Biochemist: Which surface does the binder cover? The target is a bacterial DNA alkylation repair protein: MDRKQNSTVIEKMVTYDNGLISEDHNFNEDTLSDWVLEACEFAFDHFKEKDNSEMLNYAFEYRINTVALRLMMGLKKVYPQLKSSKKVSDTILSLIENEKYADGRRSFILTLWENKLDTQFIEIIQKHISFWENPLFASVIVLGLTKRRIAGFAPQVRAALEQFTDKRGLHLTIRKSCQKYLTDEPKYKHFSVFLERDGSRRKKP

The starting design is a 78-residue minibinder: DVFFLVQYKIGLLQEAVDKINEVKNPLKKELIKTLAKESVDVVKEFLKPDGIKAKVEADLSKDKDGKFKPKITVKILN

Predicted structure:
């Protein structure tokens, strides 16, 4: 096994995905969607499911989350006009749903709410209740719900949040965020209450 | 808040390193160094659009149990 090639592949992946935050590419919705899909596929092909791959599988988790964060920053600072693109948001949703990239799911969800794509964020967290069973994934969801002041979630989501307030081993800050969200959530009751507050009453986050 | 994102990224590095530390592999140090260097690059990219001038560095040490402990330092220069 050529272990020097594995380190070189990581360096190539870093070079490959730097384009997501580059001003030189002048992305449109098609070229951005293609680029992010290609970056994810390259990471999967070169870090996942190989002989001696346990260490590389852990590097894949780091790598795929980094792709998501670079996309998040690109949407925030480099090509913010693409936030309104249905094709781009559909691409992000497809990456969240694709089990090949499950290790990066929480960072793609972070990409949604950091860029104020609330409709897509709410859609995905309600559609995929089983995602909440992973505490690390749930912690990014709770942070998003808190920062975006979103209410109106399913009973299974509430049950998971209640479990996390007492979960041994979960970071104290995350447990307190879950507790605070549960305390504040009754003010919103349902998703339609959230939309009314955005449209009819202004409250800062 | 850009500093939340910096802390989130450093957390991702630490989670990966914690898992990699448990693997018996002679290339572990080189992999961890490469991931730490990438984390420095990403943190710089988080700060650049806001015009924050910062010195971002990675140091790699071992704890008493022989586990690698990367440290990302951000020093604001403004």
């Amino acid at each position: 096994m050529d272990r020097k090639q594995n380190s070189t592949v990581i360096e190539k992946m870093v070079t490959y995905d730097n384009g997501l935050i580059s001003e030189d590419h002048n992305f449109n919705e098609d070229t951005l969607s293609d680029w992010v899909l290609e970056a994810c596929e390259f990471a999967f092909d070169h870090f996942k499911e190989k002989d001696n791959s346990e260490m590389l599988n852990y590097a894949f988790e780091y790598r795929i989350n980094t792709v998501a964060l670079r996309l998040m920053m690109g949407l925030k600072k480099v090509y913010p006009q693409l936030k309104s693109s249905k094709k781009v948001s559909d691409t992000i949703l497809s990456l969240i749903e694709n089990e090949k990239y499950a290790d990066g799911r929480r960072s793609f969800i972070l990409t949604l709410w950091e860029n104020k794509l609330d409709t897509q964020f709410i859609e995905i967290i309600q559609k995929h209740i089983s995602f909440w069973e992973n505490p690390l994934f749930a912690s990014v969801i709770v942070l998003g719900l808190t920062k975006r002041r979103i209410a109106g979630f399913a009973p299974q989501v509430r049950a998971a949040l209640e479990q996390f307030t007492d979960k041994r081993g979960l970071h104290l800050t995350i447990r307190k965020s879950c507790q605070k969200y549960l305390t504040d959530e009754p003010k919103y009751k349902h998703f339609s209450v959230f939309l009314e507050r955005d449209g009819s009453r202004r409250k800062k986050p | 808040d850009v500093f939340f994102l910096v802390q989130y990224k450093i957390g991702l590095l630490q989670e990966a390193v914690d898992k990699i530390n448990e693997v018996k592999n002679p290339l572990k140090k080189e992999l961890i160094k490469t991931l730490a260097k990438e984390s420095v690059d990403v943190v710089k990219e988080f700060l650049k659009p806001d015009g924050i001038k910062a010195k971002v560095e990675a140091d790699l040490s071992k704890d008493k149990d022989g586990k690698f402990k990367p440290k990302i330092t951000v020093k604001i220069l403004n």

Structural biologist: It covers a largely helical face. The binder's first two helices lie around the target's Tyr62, between Met55 and Tyr58 on one side and Leu69, Met73 and Leu110 on the other, with charged residues such as Glu61, Arg63 and Arg70 nearby. All the structures and binding effects here come from computation, and none is measured. Each candidate carries mutations in the binder and is compared with the parent, the best design so far.

Biochemist: What does Ala16Asn do, in the first helix?

Structural biologist: It is predicted to bind much worse. Alanine rests against the target's Tyr62. Asparagine keeps that contact and adds a hydrogen bond to the tyrosine's backbone, while the binder's Thr34 loses the target's Ile10. The spot may be too tight for a larger, polar side chain.

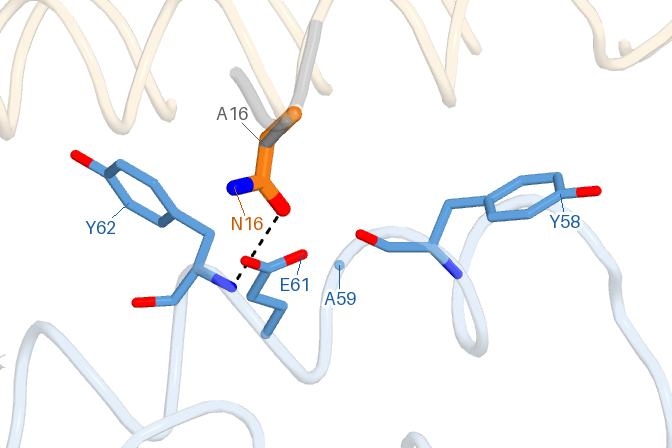
Ala16Asn beside the target's Tyr58 and Tyr62, with the old side chain gray, the new one orange and target residues blue. In every panel, a dashed line is a polar contact in that particular model; the text goes by what most predictions agree on, which may be fewer bonds.

Biochemist: And Glu38Tyr, in the second helix?

Structural biologist: It comes out behind in the prediction. Glutamate forms salt bridges with the target's Arg63 and Arg70, despite lying near the like-charged Asp17. Tyrosine touches more of the target and hydrogen-bonds to Asp17 and Arg63, but that apparently does not repay the lost charge pairing.

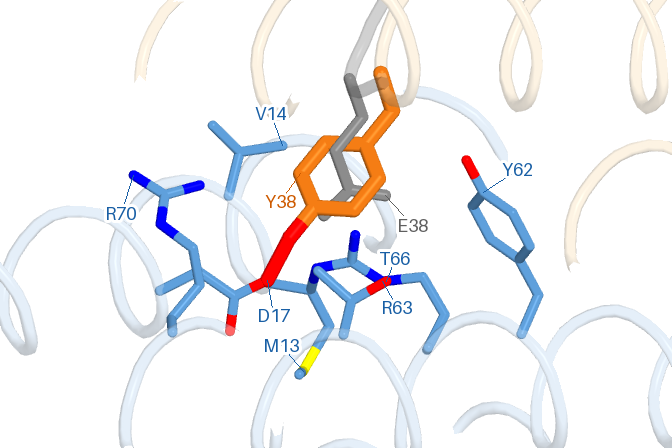
Glu38Tyr among the target's Asp17, Tyr62, Arg63 and Arg70.

Biochemist: How does Leu12Phe fare?

Structural biologist: Predicted affinity decreases sharply. Leucine lies against the target's Asn65, and phenylalanine reaches Arg106 as well. The contacts don't explain the drop, though a rigid ring may fit poorly here.

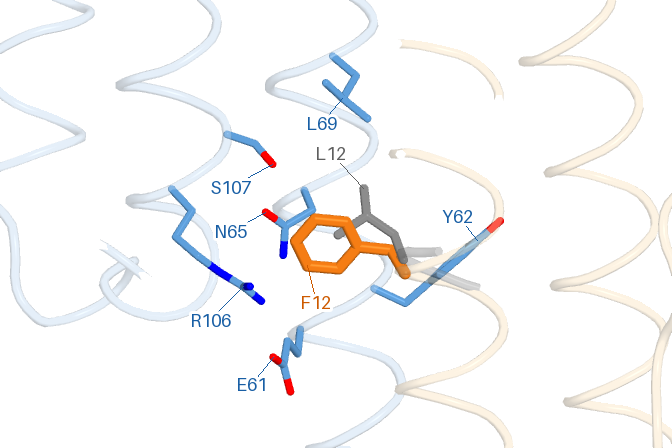
Leu12Phe near the target's Asn65 and Arg106.

Biochemist: What about Tyr8Pro/Thr34Tyr?

Structural biologist: The pair is predicted to be very damaging, and the binder cannot be placed reliably. In the parent, Tyr8 covers the target's Leu69 and Leu110 and hydrogen-bonds to Ser107, while Thr34 meets Ile10. A proline that removes the ring and disturbs the helix is a plausible cause, but the mutations are not separated.

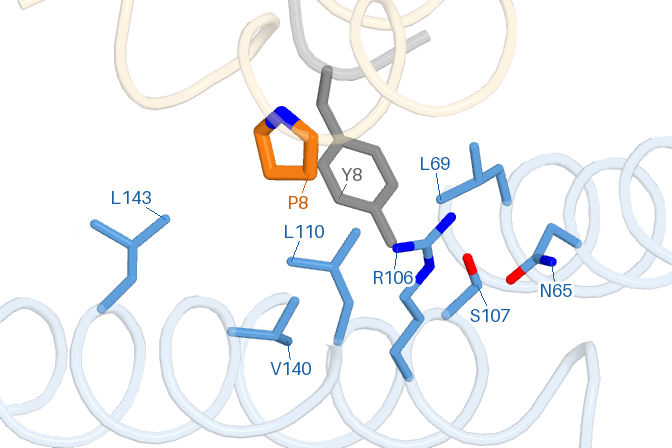
Tyr8Pro with the target's Leu69, Ser107 and Leu110.

Biochemist: What happens with Val42Thr?

Structural biologist: The modelled interaction gets stronger, and this candidate becomes the parent. Valine, in the second helix, only grazes the target's Thr66 and Arg70. Threonine is similar in shape but has a hydroxyl that hydrogen-bonds to Arg70, which probably suits this polar spot. The binder's Leu12 and Glu38 also gain contacts with the target's Tyr62, although Leu31 loses Ile10.

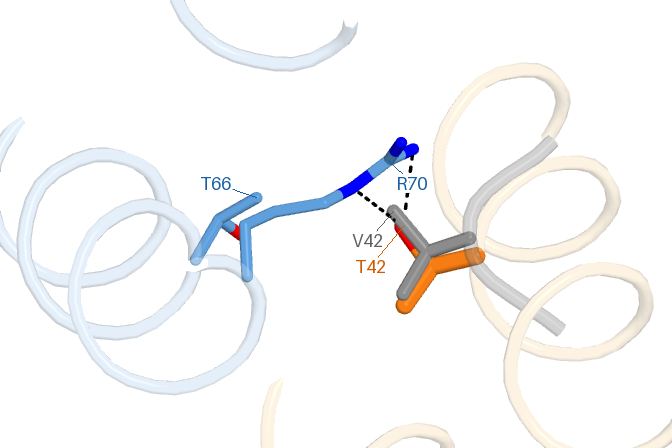
Val42Thr beside the target's Thr66 and Arg70.

Biochemist: And Ala16Leu on that parent?

Structural biologist: It falls far behind in the prediction, with no dependable binding arrangement. Both a polar and a nonpolar replacement do badly where alanine meets the target's Tyr62, so I infer a lack of room.

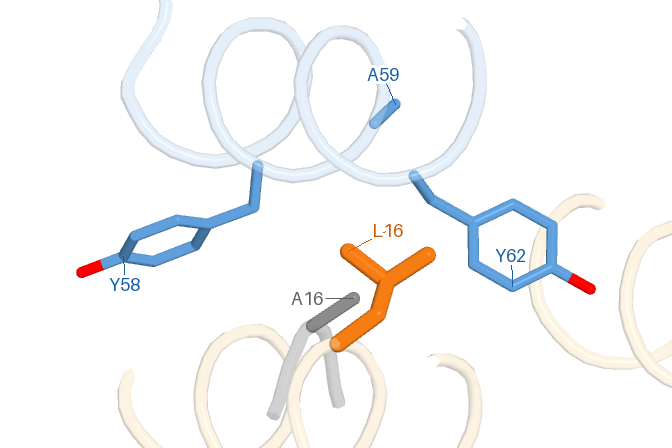
Ala16Leu near the target's Tyr58, Ala59 and Tyr62.

Biochemist: How about Tyr8Trp/Leu12Met?

Structural biologist: That candidate is predicted to bind worse. Tryptophan keeps tyrosine's contacts, including the hydrogen bond to the target's Ser107, and adds Arg106 and Val140. Methionine touches the target's Tyr62 and Asn65, as leucine does. Nothing here accounts for the decline or assigns it to either mutation.

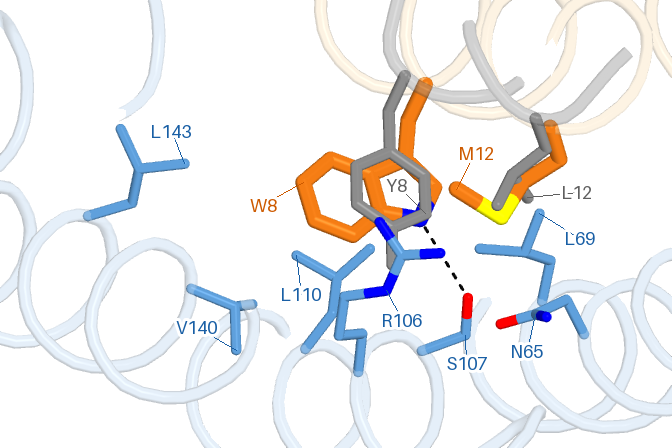
Tyr8Trp/Leu12Met with the target's Asn65, Arg106, Ser107, Leu110 and Val140.

Biochemist: What does Phe4Tyr do?

Structural biologist: The modelled interaction gets much weaker. Phenylalanine, near the start of the first helix, nestles against the target's Leu110, Trp113 and Leu143, whereas tyrosine finds no consistent partner. The binder's Leu5, Lys9 and Glu30 lose contacts too. This hydrophobic patch probably has no place for a hydroxyl.

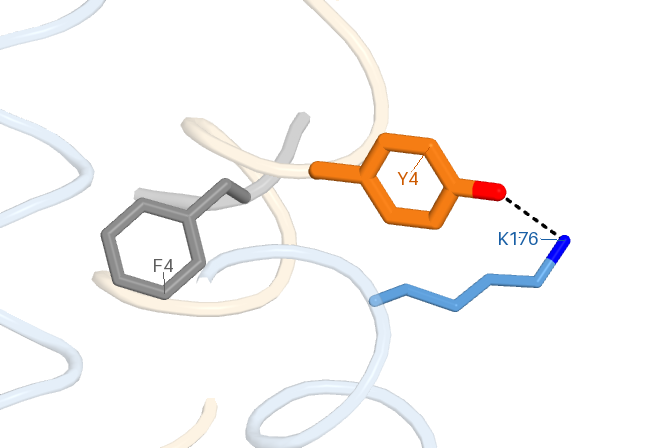
Phe4Tyr, with the old binder laid onto the new pose and the target's Lys176 drawn.

Biochemist: And Leu31Trp/Thr42Tyr?

Structural biologist: Predicted affinity decreases greatly, and the binder's position becomes uncertain. In the parent, Leu31 fits against the target's Met55 and Ala59, and Thr42 hydrogen-bonds to Arg70. Either bulky ring could crowd the second helix away from the target.

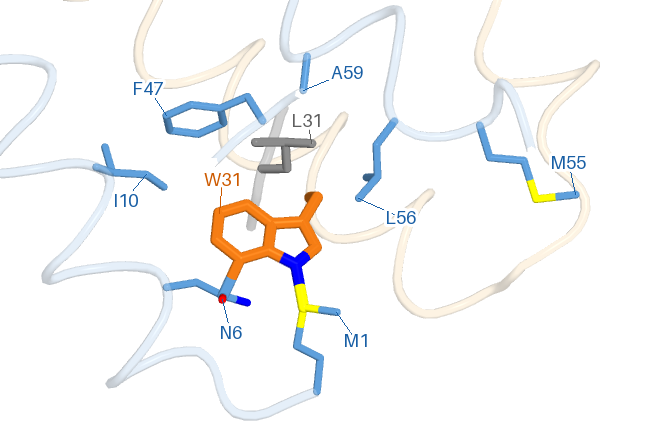
Leu31Trp near the target's Ile10, Met55 and Ala59.

Biochemist: What about Phe4Met?

Structural biologist: It is predicted to be tolerated, with no clear gain, so the parent stays. Of phenylalanine's partners on the target, methionine keeps only Trp113, but the binder's Leu5 picks up Leu110. Set beside the tyrosine result, this suggests that being nonpolar matters more here than being aromatic.

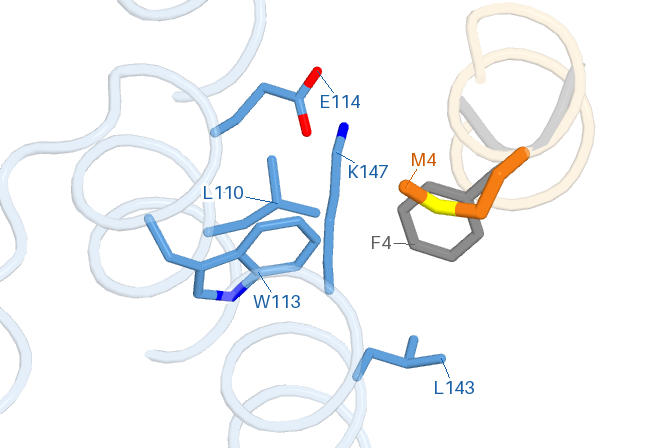
Phe4Met beside the target's Leu110, Trp113 and Leu143.

Biochemist: How does Leu27Ser fare?

Structural biologist: Predicted affinity is about unchanged, and the mutation is not kept. Leucine, at the start of the second helix, touches the target's Met1. Serine only brushes Arg3 and Met55, and the binder's Glu30 loses its salt bridge to the target's Arg3. This edge seems to contribute little.

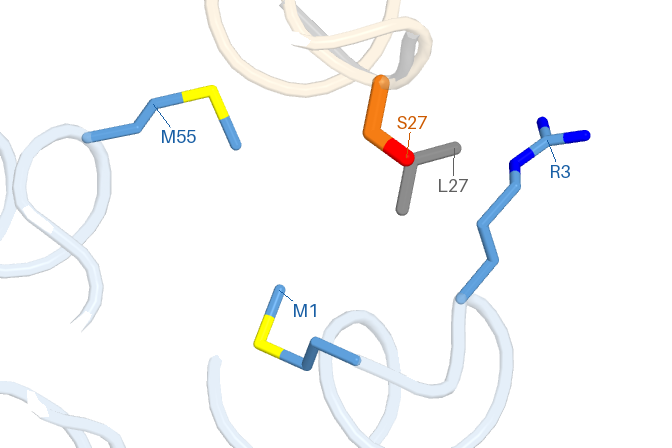
Leu27Ser with the target's Met1, Arg3 and Met55.

Biochemist: And Thr34Glu/Pro49Val?

Structural biologist: It comes out ahead in the prediction and becomes the parent. Both second-helix positions keep their partners on the target, Ile10 for position 34 and Met73 and Lys77 for position 49. Between them, the binder's Glu38 settles against the target's Arg63, and its Thr42 and Phe46 against Arg70. Removing proline might steady the helix, or glutamate might favor it more than threonine does, but neither can be credited alone.

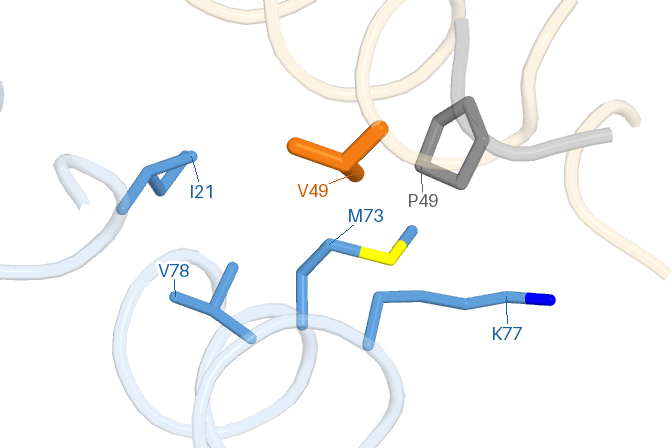
Pro49Val near the target's Ile21, Met73, Lys77 and Val78.

Biochemist: What happens with Leu12Glu/Glu38Asp?

Structural biologist: It is predicted to bind far worse. Glutamate at 12 gains a hydrogen bond to the target's Ser107 but gives up leucine's contacts with Tyr62 and Leu69. The shorter aspartate at 38 keeps the salt bridge to the target's Arg63 but no longer lies snugly against it. Placing a charge where leucine covers hydrophobic surface may be costly, though either mutation could contribute.

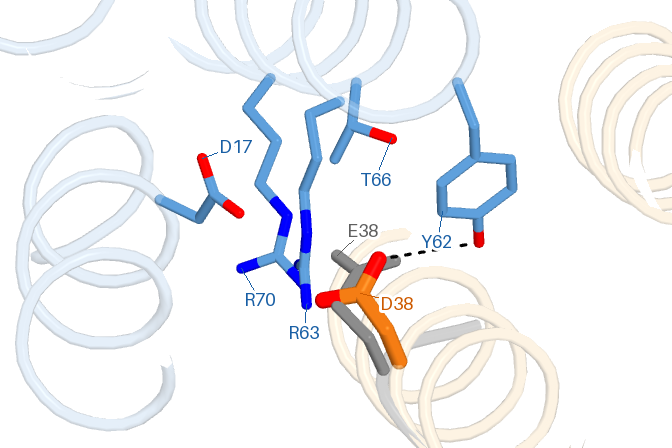
Glu38Asp among the target's Asp17, Tyr62, Arg63 and Arg70.

Biochemist: How about Leu13Tyr/Lys28Pro?

Structural biologist: This pair lands well behind in the prediction. Tyrosine at 13 hardly reaches the target's Tyr62, which leucine contacts directly, while proline at 28 meets Met55 more closely than lysine does. The binder's Leu12, Asn25 and Leu31 also lose contacts, suggesting a wider loosening that I cannot pin on one mutation.

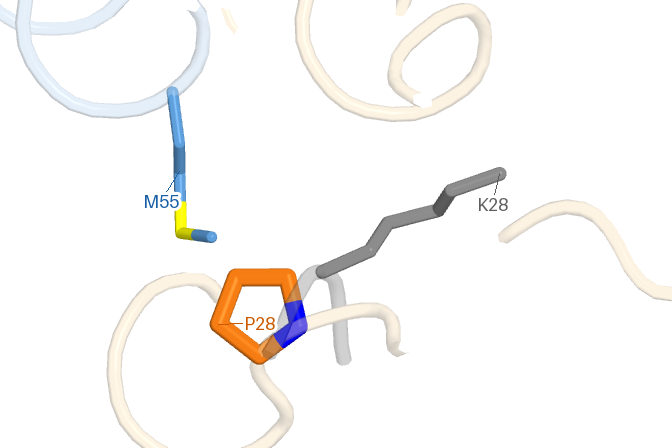
Lys28Pro beside the target's Met55.

Biochemist: And Lys19Arg?

Structural biologist: Predicted affinity decreases. Both side chains reach from the first helix to lie along the target's Tyr58 and form a salt bridge with Glu61. Farther away, the binder's Phe46 loses the target's Arg70, but the local contacts offer no explanation.

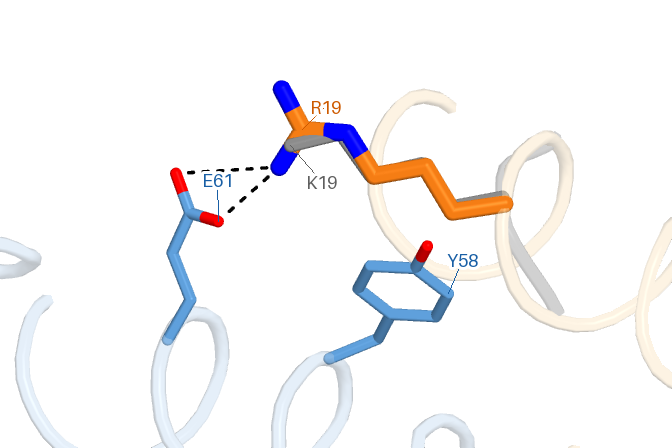
Lys19Arg with the target's Tyr58 and Glu61.

Biochemist: What does Lys9Leu do?

Structural biologist: The modelled interaction gets weaker. Lysine lies against the target's Tyr62 and Leu69 and hydrogen-bonds to Tyr62 and Thr66, whereas leucine retains only Leu69. The binder's Ala16 and Leu35 also lose contacts with that tyrosine. The site seems to need both lysine's long hydrocarbon stem and its polar tip.

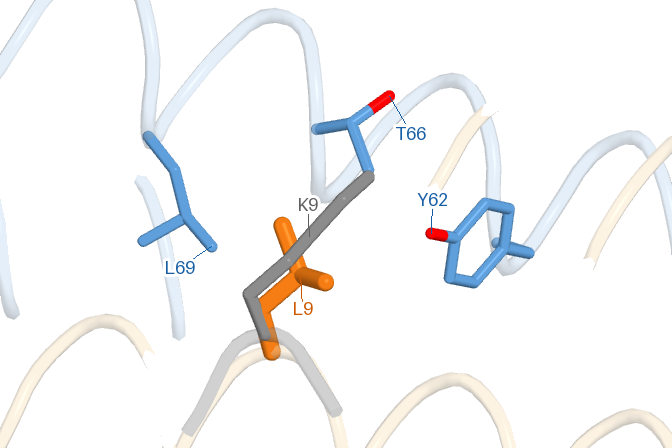
Lys9Leu near the target's Tyr62, Thr66 and Leu69.

Biochemist: How does Glu38Val/Val49Tyr fare?

Structural biologist: It is predicted to be severely damaging. Valine at 38 still touches the target's Tyr62 but loses the hydrogen bond to it and the salt bridge to Arg63. Tyrosine at 49 adds contacts with the target's Ile21 and Val78, including a hydrogen bond to the Ile21 backbone, while the binder's Phe46 loses Leu69 and Arg70. Lost charge pairing would echo Glu38Tyr, but the new ring may share the blame.

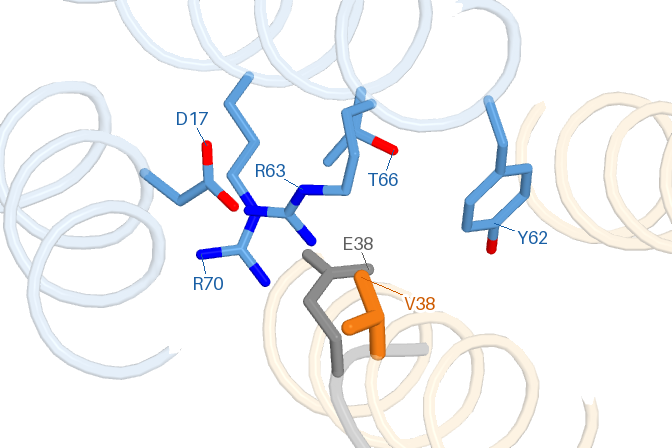
Glu38Val among the target's Asp17, Tyr62, Arg63 and Arg70.

Biochemist: And Ile20Pro?

Structural biologist: It is predicted to bind much worse, and no trustworthy complex emerges. Isoleucine covers the target's Met55 and Tyr58. Proline, unable to donate a backbone hydrogen bond, probably distorts the end of the first helix as well as losing that fit.

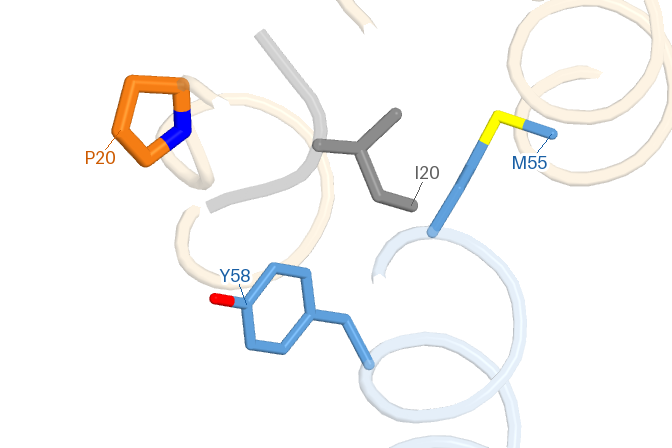
Ile20Pro near the target's Met55 and Tyr58, with the variant laid onto the earlier design's pose.

Biochemist: Which design is best overall?

Structural biologist: The one carrying Thr34Glu/Val42Thr/Pro49Val. It is predicted to bind far better than the start, and its interface is modelled with confidence: DVFFLVQYKIGLLQEAVDKINEVKNPLKKELIKELAKESVDTVKEFLKVDGIKAKVEADLSKDKDGKFKPKITVKILN

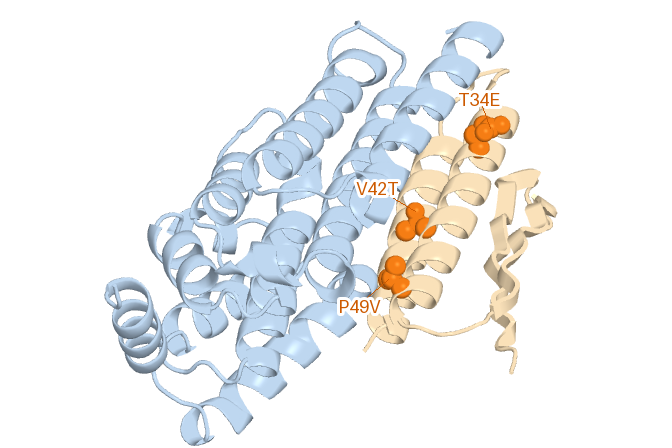
The final complex, with the target pale blue, the binder pale orange and the side chains that differ from the start as orange spheres.

Biochemist: So what does this target want from a binder?

Structural biologist: The predictions favor a close fit around the target's Tyr62, with the binder's small Ala16, its Leu12, Leu13 and Leu35, and hydrogen bonds from its Lys9 and Ser39. On one side, they favor a nonpolar residue at binder position 4, phenylalanine or methionine, with Tyr8 covering the target's Leu69 and Leu110. On the other, the binder's Ile20 and Leu31 cover the target's Met55, and its Lys19 pairs with Glu61.

Along the second helix, they favor glutamate at 38 for the target's Arg63 and a small hydroxyl-bearing residue at 42 for Arg70. Glu34 and Val49 are supported only as a pair, and position 27 appears forgiving. The predictions argue against enlarging position 16, adding a hydroxyl at 4, putting phenylalanine at 12, replacing the lysines at 9 and 19, and introducing proline into the first helix. Larger rings deserve caution too, since they often touch more of this target without improving predicted binding.